# Side-chain changes in a minibinder for a bacterial DUF1801 protein

The target is a bacterial protein containing DUF1801, a domain of unknown function. The site considered here is formed mainly by strands and their neighbouring loops, and it combines aromatic and other nonpolar side chains with several basic ones. The binder is a helical miniprotein of 69 residues. All structures and effects on binding described here are predicted by computation, and none is an experimental result.

Target sequence: MMPNAFASIDEYLAAVADPRQRATLEKLRRTIKSTVPHAEECFSYGMPAFRVGKPLVAFAAARRHCALYPMSGRIIAELADELSKFDTSKGTIRFQPERPPSAALLRRIIRARLAEIESATSKKSAKGKSVKKKCAKAKTANGKSVKKKTAKNK

Starting binder sequence: SKIAFIKLNILDAIQREVDENGIKDEKLKKELEKNIEKAKKKIKKNPDSEFEEEEKMIEEFLYILFENQ

A model of the two together, with the target as the first chain:
Amino acid sequence: MMPNAFASIDEYLAAVADPRQRATLEKLRRTIKSTVPHAEECFSYGMPAFRVGKPLVAFAAARRHCALYPMSGRIIAELADELSKFDTSKGTIRFQPERPPSAALLRRIIRARLAEIESATSKKSAKGKSVKKKCAKAKTANGKSVKKKTAKNK
Amino acid sequence: SKIAFIKLNILDAIQREVDENGIKDEKLKKELEKNIEKAKKKIKKNPDSEFEEEEKMIEEFLYILFENQ
Repeated sequence: MMPNAFASIDEYLAAVADPRQRATLEKLRRTIKSTVPHAEECFSYGMPAFRVGKPLVAFAAARRHCALYPMSGRIIAELADELSKFDTSKGTIRFQPERPPSAALLRRIIRARLAEIESATSKKSAKGKSVKKKCAKAKTANGKSVKKKTAKNK
Repeated sequence: SKIAFIKLNILDAIQREVDENGIKDEKLKKELEKNIEKAKKKIKKNPDSEFEEEEKMIEEFLYILFENQ
């Protein structure tokens, strides 16, 4: 069956009736994107989300709050001290649009989840990593990436 | 209501994840399936309610999925 609610995060946010929730979630979306520029926007469990192969984070407007879902059962427990001001469950951070998690806290949450994803991905691809590096970025390892570009803006 | 529709869509997505990827713990899977249906029924019965209990149920379902993926 098809995803049936929204085709994009833009469409989802346009449907959020409360302009404060809409604005706050839009800002949260921008913070996630700036923190992990290669993350892809998507929907996870019917909610707007970001992925890096696997789900990174999801977020939503609820009737009386906004919610952030780190997509991990461990991150909220690991950051319990920093999250003490927020109403939390094991997988959910709830907040009023006027008092979202700070950008710094958001980035910590996102990076913790990204590290989980990267650790899991490394384990799955370990068997294939021994093959030669056919990738372009690997072919010019040392100093190559710095190809004199440093001569100008460093 | 629009909120009821959104919540039912989330529950359908959670149910699909349970169906497609399964949960190894059969007891936990049965409990999750039962509670998903309970949440759907409550929303359908009271589509203009606050959904406070149902939102907490959805959060618990998501946590279970996160832990069993």

In the starting model, the binder's first helix lies against target Ala5, Phe6, Tyr45, Met47 and Arg63. A binder loop meets target Arg63 and Arg64, and the third helix runs past target Arg94 and Thr92 towards Tyr45 and the loop from Met71 to Gly73. Each design is made from, and compared with, the current lead, meaning the best sequence so far. Changes are always in the binder.

## The third helix and the loop before it

The first design combines Phe66 to Met with Glu67 to Lys, and computed binding goes down. In the starting design, the Phe66 ring rests against target Met71 and Ser72, while Glu67 forms a hydrogen bond with the backbone of target Gly73. The variant cannot be placed reliably on the target, so its contacts are unknown. Loss of the flat ring or of the hydrogen-bond acceptor could be responsible, but the two effects are not separated.

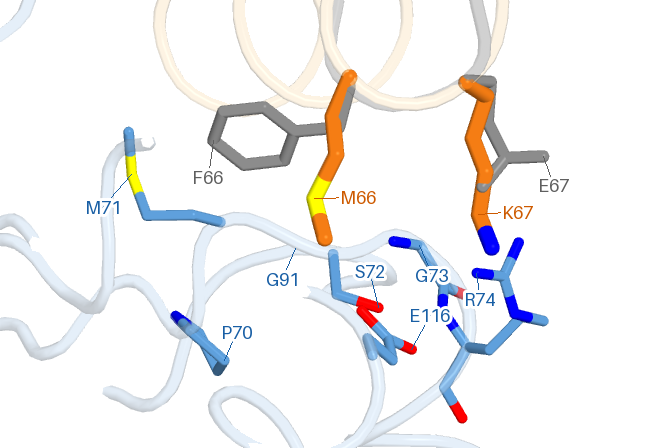
Phe66 to Met and Glu67 to Lys, laid onto the earlier pose near target Met71, Ser72 and Gly73, with old side chains in gray, new ones in orange and target residues in blue. Dashes in these pictures mark polar contacts in a single prediction; the description keeps to bonds found in a majority of the models.

Changing Glu50 to Trp in the binder loop reduces predicted binding. Glu50 forms a salt bridge with target Arg64, which a neutral indole cannot replace. No dependable arrangement emerges for the variant, so the lost charge pairing is an inferred cause.

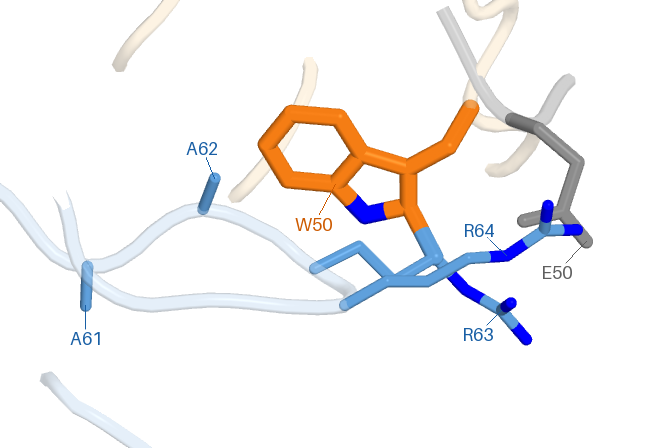
Glu50 to Trp, beside the target stretch from Ala61 to Arg64.

With Tyr63 to Thr in the third helix, predicted binding is essentially unchanged. The tyrosine lies against target Gly73 and Lys90, whereas the smaller threonine keeps only the Lys90 contact. Elsewhere, binder Gln69 gains a hydrogen bond to target Tyr45. The ring appears dispensable, but the change brings no advantage and is not kept.

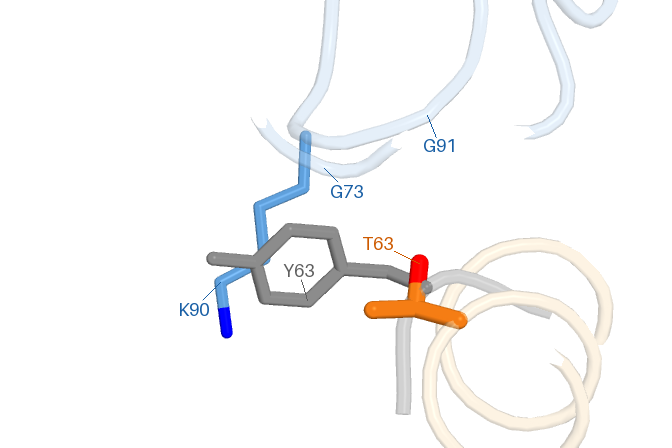
Tyr63 to Thr, with target Gly73, Lys90 and Gly91.

The design carrying Glu50 to Tyr is expected to be a weaker binder. Like tryptophan, tyrosine cannot form the salt bridge to target Arg64, and the binder's position again becomes uncertain. The two results suggest that aromatic bulk is a poor substitute for negative charge beside this arginine.

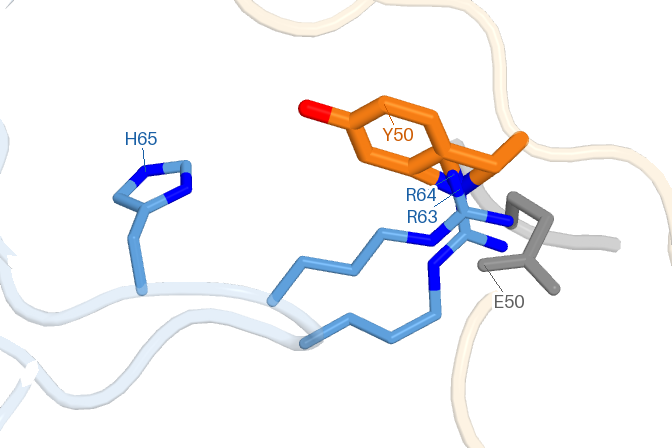
Glu50 to Tyr, near target Arg63, Arg64 and His65.

## The surface around target Tyr45 and Gly46

Asn9 to Ser, in the first helix, is predicted to destabilize the complex. Asn9 only grazes target Asn4 and Ala5, and the serine variant yields no trustworthy bound structure. The longer amide may reach polar groups that serine cannot, although such faint contacts do not explain the result.

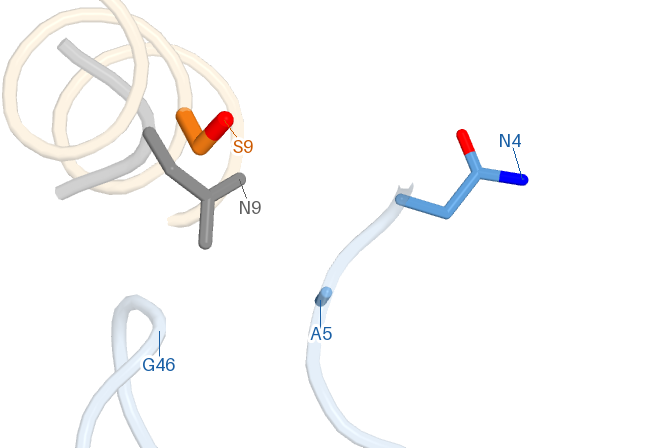
Asn9 to Ser, with target Asn4, Ala5 and Gly46.

Leu65 to Ile, in the third helix, leaves computed binding about level. Both isomers sit against target Tyr45, and in the variant binder Ile10 also contacts target Gly46. The tyrosine ring seems to accept either aliphatic shape. The starting design remains the current lead.

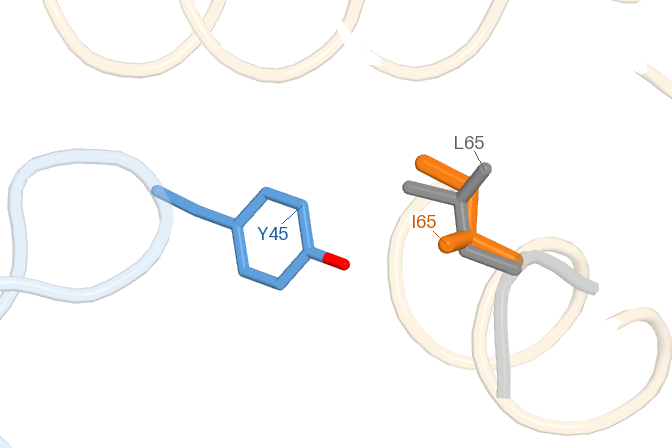
Leu65 to Ile, beside target Tyr45.

## The early turns of the third helix

When Lys56 is changed to Arg, predicted binding is improved. Neither side chain holds a persistent contact with the target in these models, so the contacts leave the gain unexplained. Arginine preserves the positive charge while offering a broader, planar group with more hydrogen-bond donors. This design becomes the current lead.

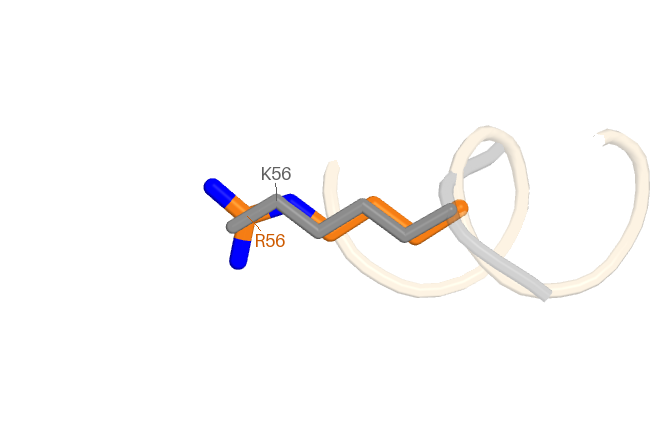
Lys56 to Arg, with no target residue near enough to be drawn.

On the Arg56 background, Glu55 to Ser sends computed binding sharply down. Glu55 accepts a hydrogen bond from the backbone of target Arg63, whereas the variant has no well-defined placement. Serine is shorter and uncharged, so it may lack both the reach and the electrostatic fit for this basic region.

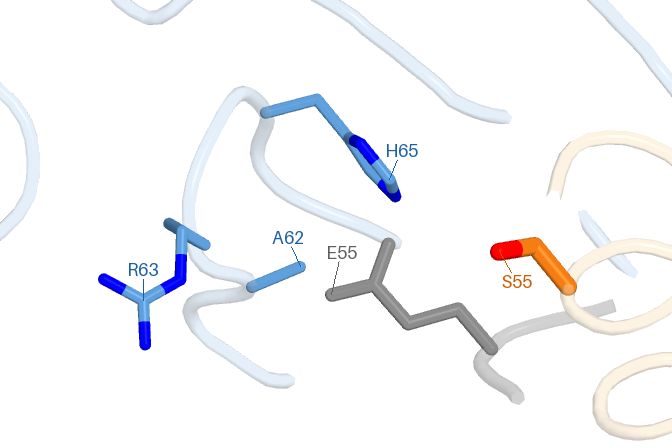
Glu55 to Ser, with target Ala62, Arg63 and His65.

A design pairing Glu55 to Lys with Gln69 to Lys is expected to be a much weaker binder. In the current lead, Glu55 bonds to the target Arg63 backbone and the terminal Gln69 just brushes target Tyr45. The new contacts cannot be assigned with confidence. A positive charge near the target's arginines is a plausible cause, though the terminal change may also contribute.

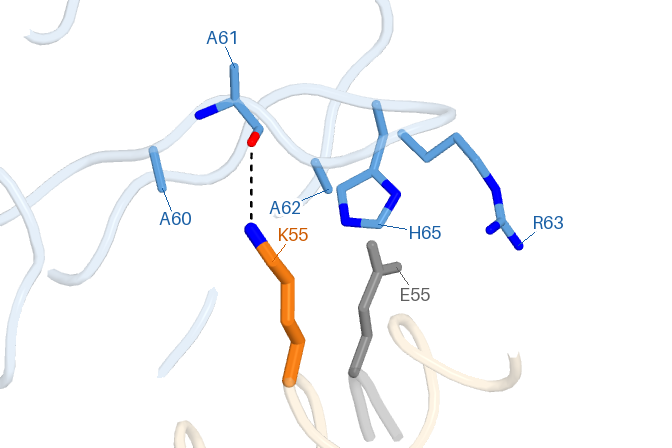
Glu55 to Lys, near target Ala61, Ala62, Arg63 and His65.

## Target Ala61 to Arg64 and the flanking surfaces

Ile3 to Met, near the start of the first helix, greatly improves predicted binding. Isoleucine contacts target Arg63, while the longer, unbranched methionine covers target Ala62 as well. Other contacts appear too: binder Phe5 meets target Phe6, binder Asn9 forms a hydrogen bond with the target Gly46 backbone, and binder Arg56 lies against target Arg94. Their spread suggests that the whole binder settles more closely into the site. Met3 joins Arg56 in the current lead.

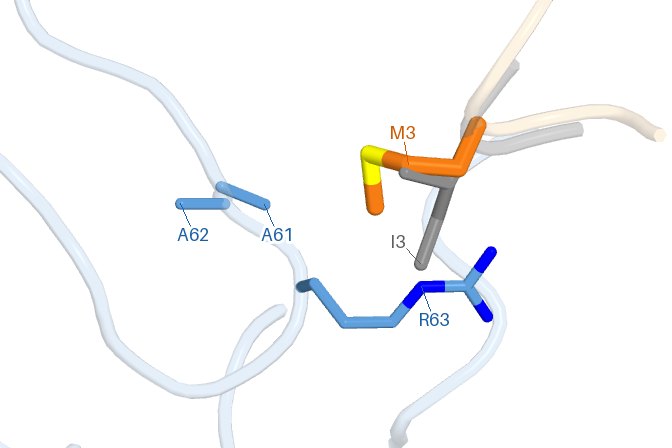
Ile3 to Met, with target Ala61, Ala62 and Arg63.

One helical turn along, Ile6 to Ala is predicted to destabilize the complex severely. Alanine still touches target Phe6, as isoleucine does, but binder Met3 loses target Ala62 and Arg63, and binder Phe5 loses target Phe6. A new contact between binder Glu50 and target Arg63 does not compensate. The bulk of Ile6 probably supports the packing of its neighbours, which shows how a residue can matter beyond its own contacts.

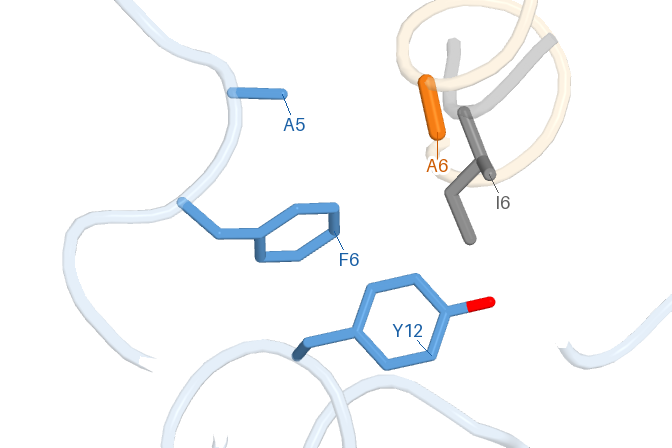
Ile6 to Ala, with target Ala5, Phe6 and Tyr12.

With Glu55 to Val in the third helix, predicted binding is greatly reduced. Here the glutamate rests against target Ala62 and bonds to the target Arg63 backbone, while the variant's position is unresolved. Valine has no polar side-chain group, and its β-branching is relatively unfavorable in a helix. Like serine and lysine, it also removes the negative charge, which may be the common cause.

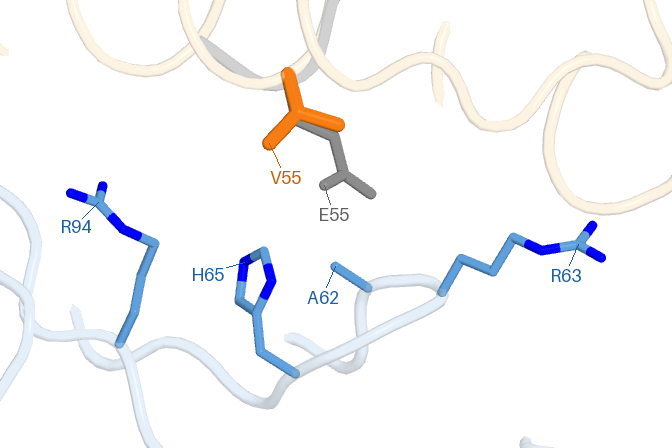
Glu55 to Val, among target Ala62, Arg63, His65 and Arg94.

At the adjacent position, Arg56 to Leu makes computed binding fall steeply. In the current lead, Arg56 forms a salt bridge with target Asp87 and lies against target Arg94 despite their like charges. The leucine variant gives no reliable complex. Since leucine cannot pair with aspartate, a long basic side chain appears better suited here.

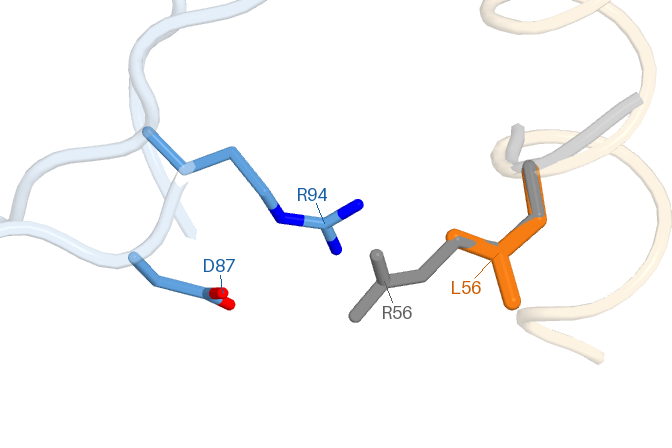
Arg56 to Leu, laid onto the earlier pose beside target Asp87 and Arg94.

The loop change Ser49 to Gln reduces predicted binding. The backbone of Ser49 forms a hydrogen bond with target Arg63, but glutamine makes only marginal contact there. Binder Glu50 gains a salt bridge to that arginine, while binder Asn9 loses its bond to target Gly46 and binder Arg56 its packing against target Arg94. The larger side chain may reshape the loop and shift the binder, disturbing even a bond made by the backbone.

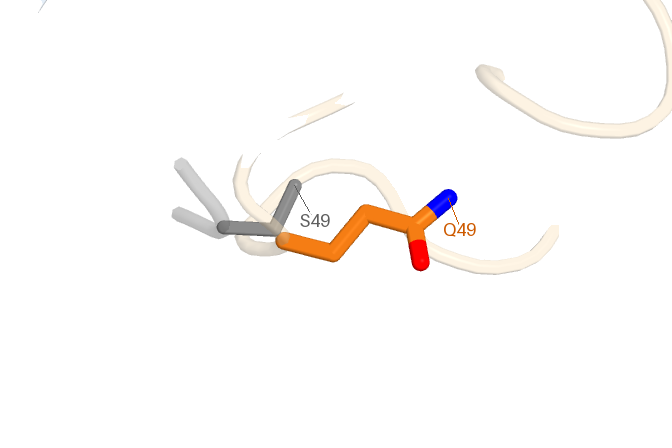
Ser49 to Gln, with no target residue within drawing distance.

Lys7 to Arg, in the first helix, is expected to give a far weaker binder. Lysine skims target Ala61 and Ala62, and arginine sits just as loosely by target Ala62 and Arg63. Binder Glu50 gains a salt bridge to target Arg63, but binder Phe5 parts from target Phe6. The broader guanidinium group may displace the helix, although these modest differences do not fully explain so large an effect.

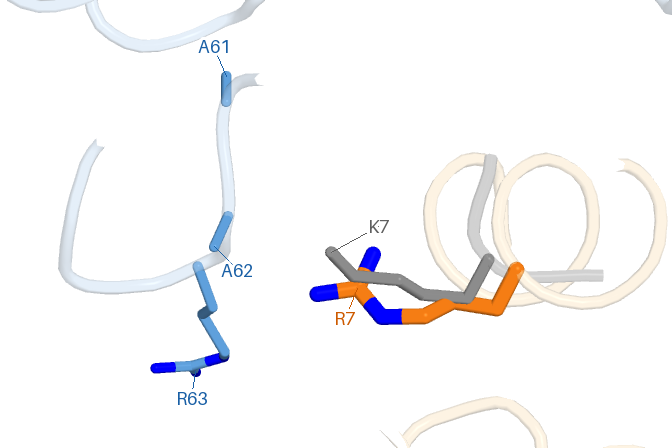
Lys7 to Arg, beside target Ala61, Ala62 and Arg63.

Met3 to Tyr is predicted to stabilize the complex. Tyrosine keeps methionine's contacts with target Ala62 and Arg63, extends to target Ala61, and forms a hydrogen bond with target Gln21. A ring with a polar tip seems well matched to this spot. Binder Lys7 now nestles against target Ala62, and binder Glu50 against target Arg64. Binder Glu55 loses its bond to the target Arg63 backbone, suggesting that this bond alone does not account for that position's sensitivity. Tyr3 is carried forward with Arg56.

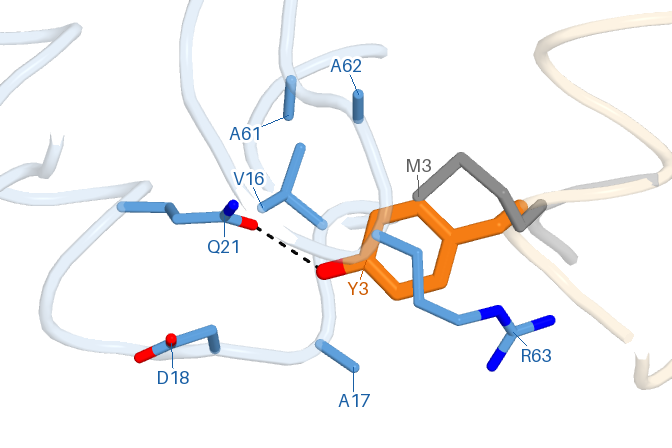
Met3 to Tyr, with target Gln21, Ala61, Ala62 and Arg63 among the residues drawn.

## The strand surface at target Tyr69, Thr92 and Arg94

With Glu59 to Asp and Glu67 to Lys together in the third helix, computed binding goes up. Glu59 bonds to target Ser89, touches Thr92 and forms a salt bridge with Arg94. The shorter aspartate retains the salt bridge and replaces the Ser89 bond with hydrogen bonds to target Tyr69 and Thr92, fitting closely against both. Binder residue 67 has little contact with target Gly73 before or after.

Elsewhere, binder Tyr3 gains packing against target Gln21, binder Lys7 bonds to the target Ala61 backbone, and binder Asn9 meets target Phe6. Binder Arg56 no longer presses against target Arg94, which may ease repulsion. The contacts point to Asp59 as the likelier contributor, but neither change is tested alone, and both are kept.

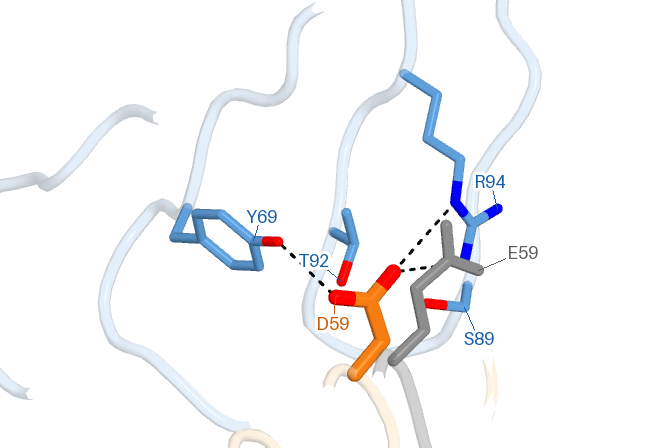
Glu59 to Asp, with target Tyr69, Ser89, Thr92 and Arg94.

## The interface as a whole

The best design overall carries Ile3 to Tyr, Lys56 to Arg, Glu59 to Asp and Glu67 to Lys. It is expected to be a much stronger binder than the starting design, and its interface is modelled with confidence.

Final binder sequence: SKYAFIKLNILDAIQREVDENGIKDEKLKKELEKNIEKAKKKIKKNPDSEFEEEERMIDEFLYILFKNQ

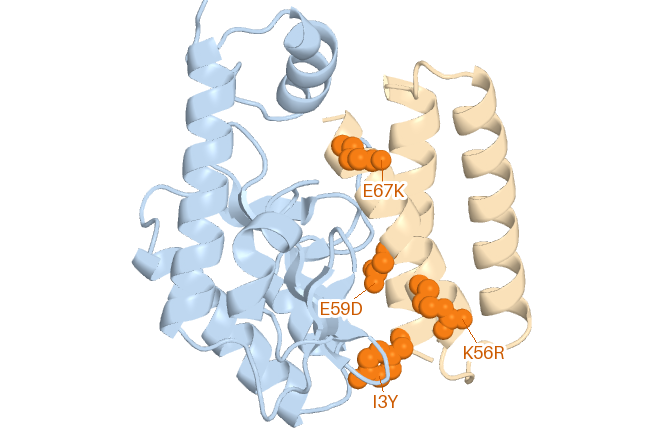
The final complex, with the target in pale blue, the binder in pale orange and the side chains that differ from the start as orange spheres.

The predictions favor a binder that covers the target's nonpolar surface with two helices. On the first, position 3 does best with tyrosine, followed by methionine and then isoleucine, and position 6 benefits from hydrophobic bulk against target Phe6 and Tyr12. Binder Lys7 and Asn9 are worth retaining, as both bond to the target backbone in the final model. Binder Ile10, Ile14, Leu62, Leu65 and Phe66 cover the patch around target Tyr45, Met47 and Tyr69. Of these, only position 65 is varied alone, and it accepts isoleucine, much as nearby position 63 accepts threonine.

Around this core, the predictions favor complementary charges: glutamate at binder positions 50 and 55 near target Arg63 to His65, arginine at 56, and an acid at 59 facing target Arg94, with aspartate preferred when accompanied by Lys67. Serine suits the loop at position 49. The models argue against aromatic residues at 50, removing the acid at 55, leucine at 56, smaller side chains at 6 or 9, glutamine at 49 and arginine at 7. They also disfavor Met66 in combination with Lys67, so the ring at position 66 is best retained.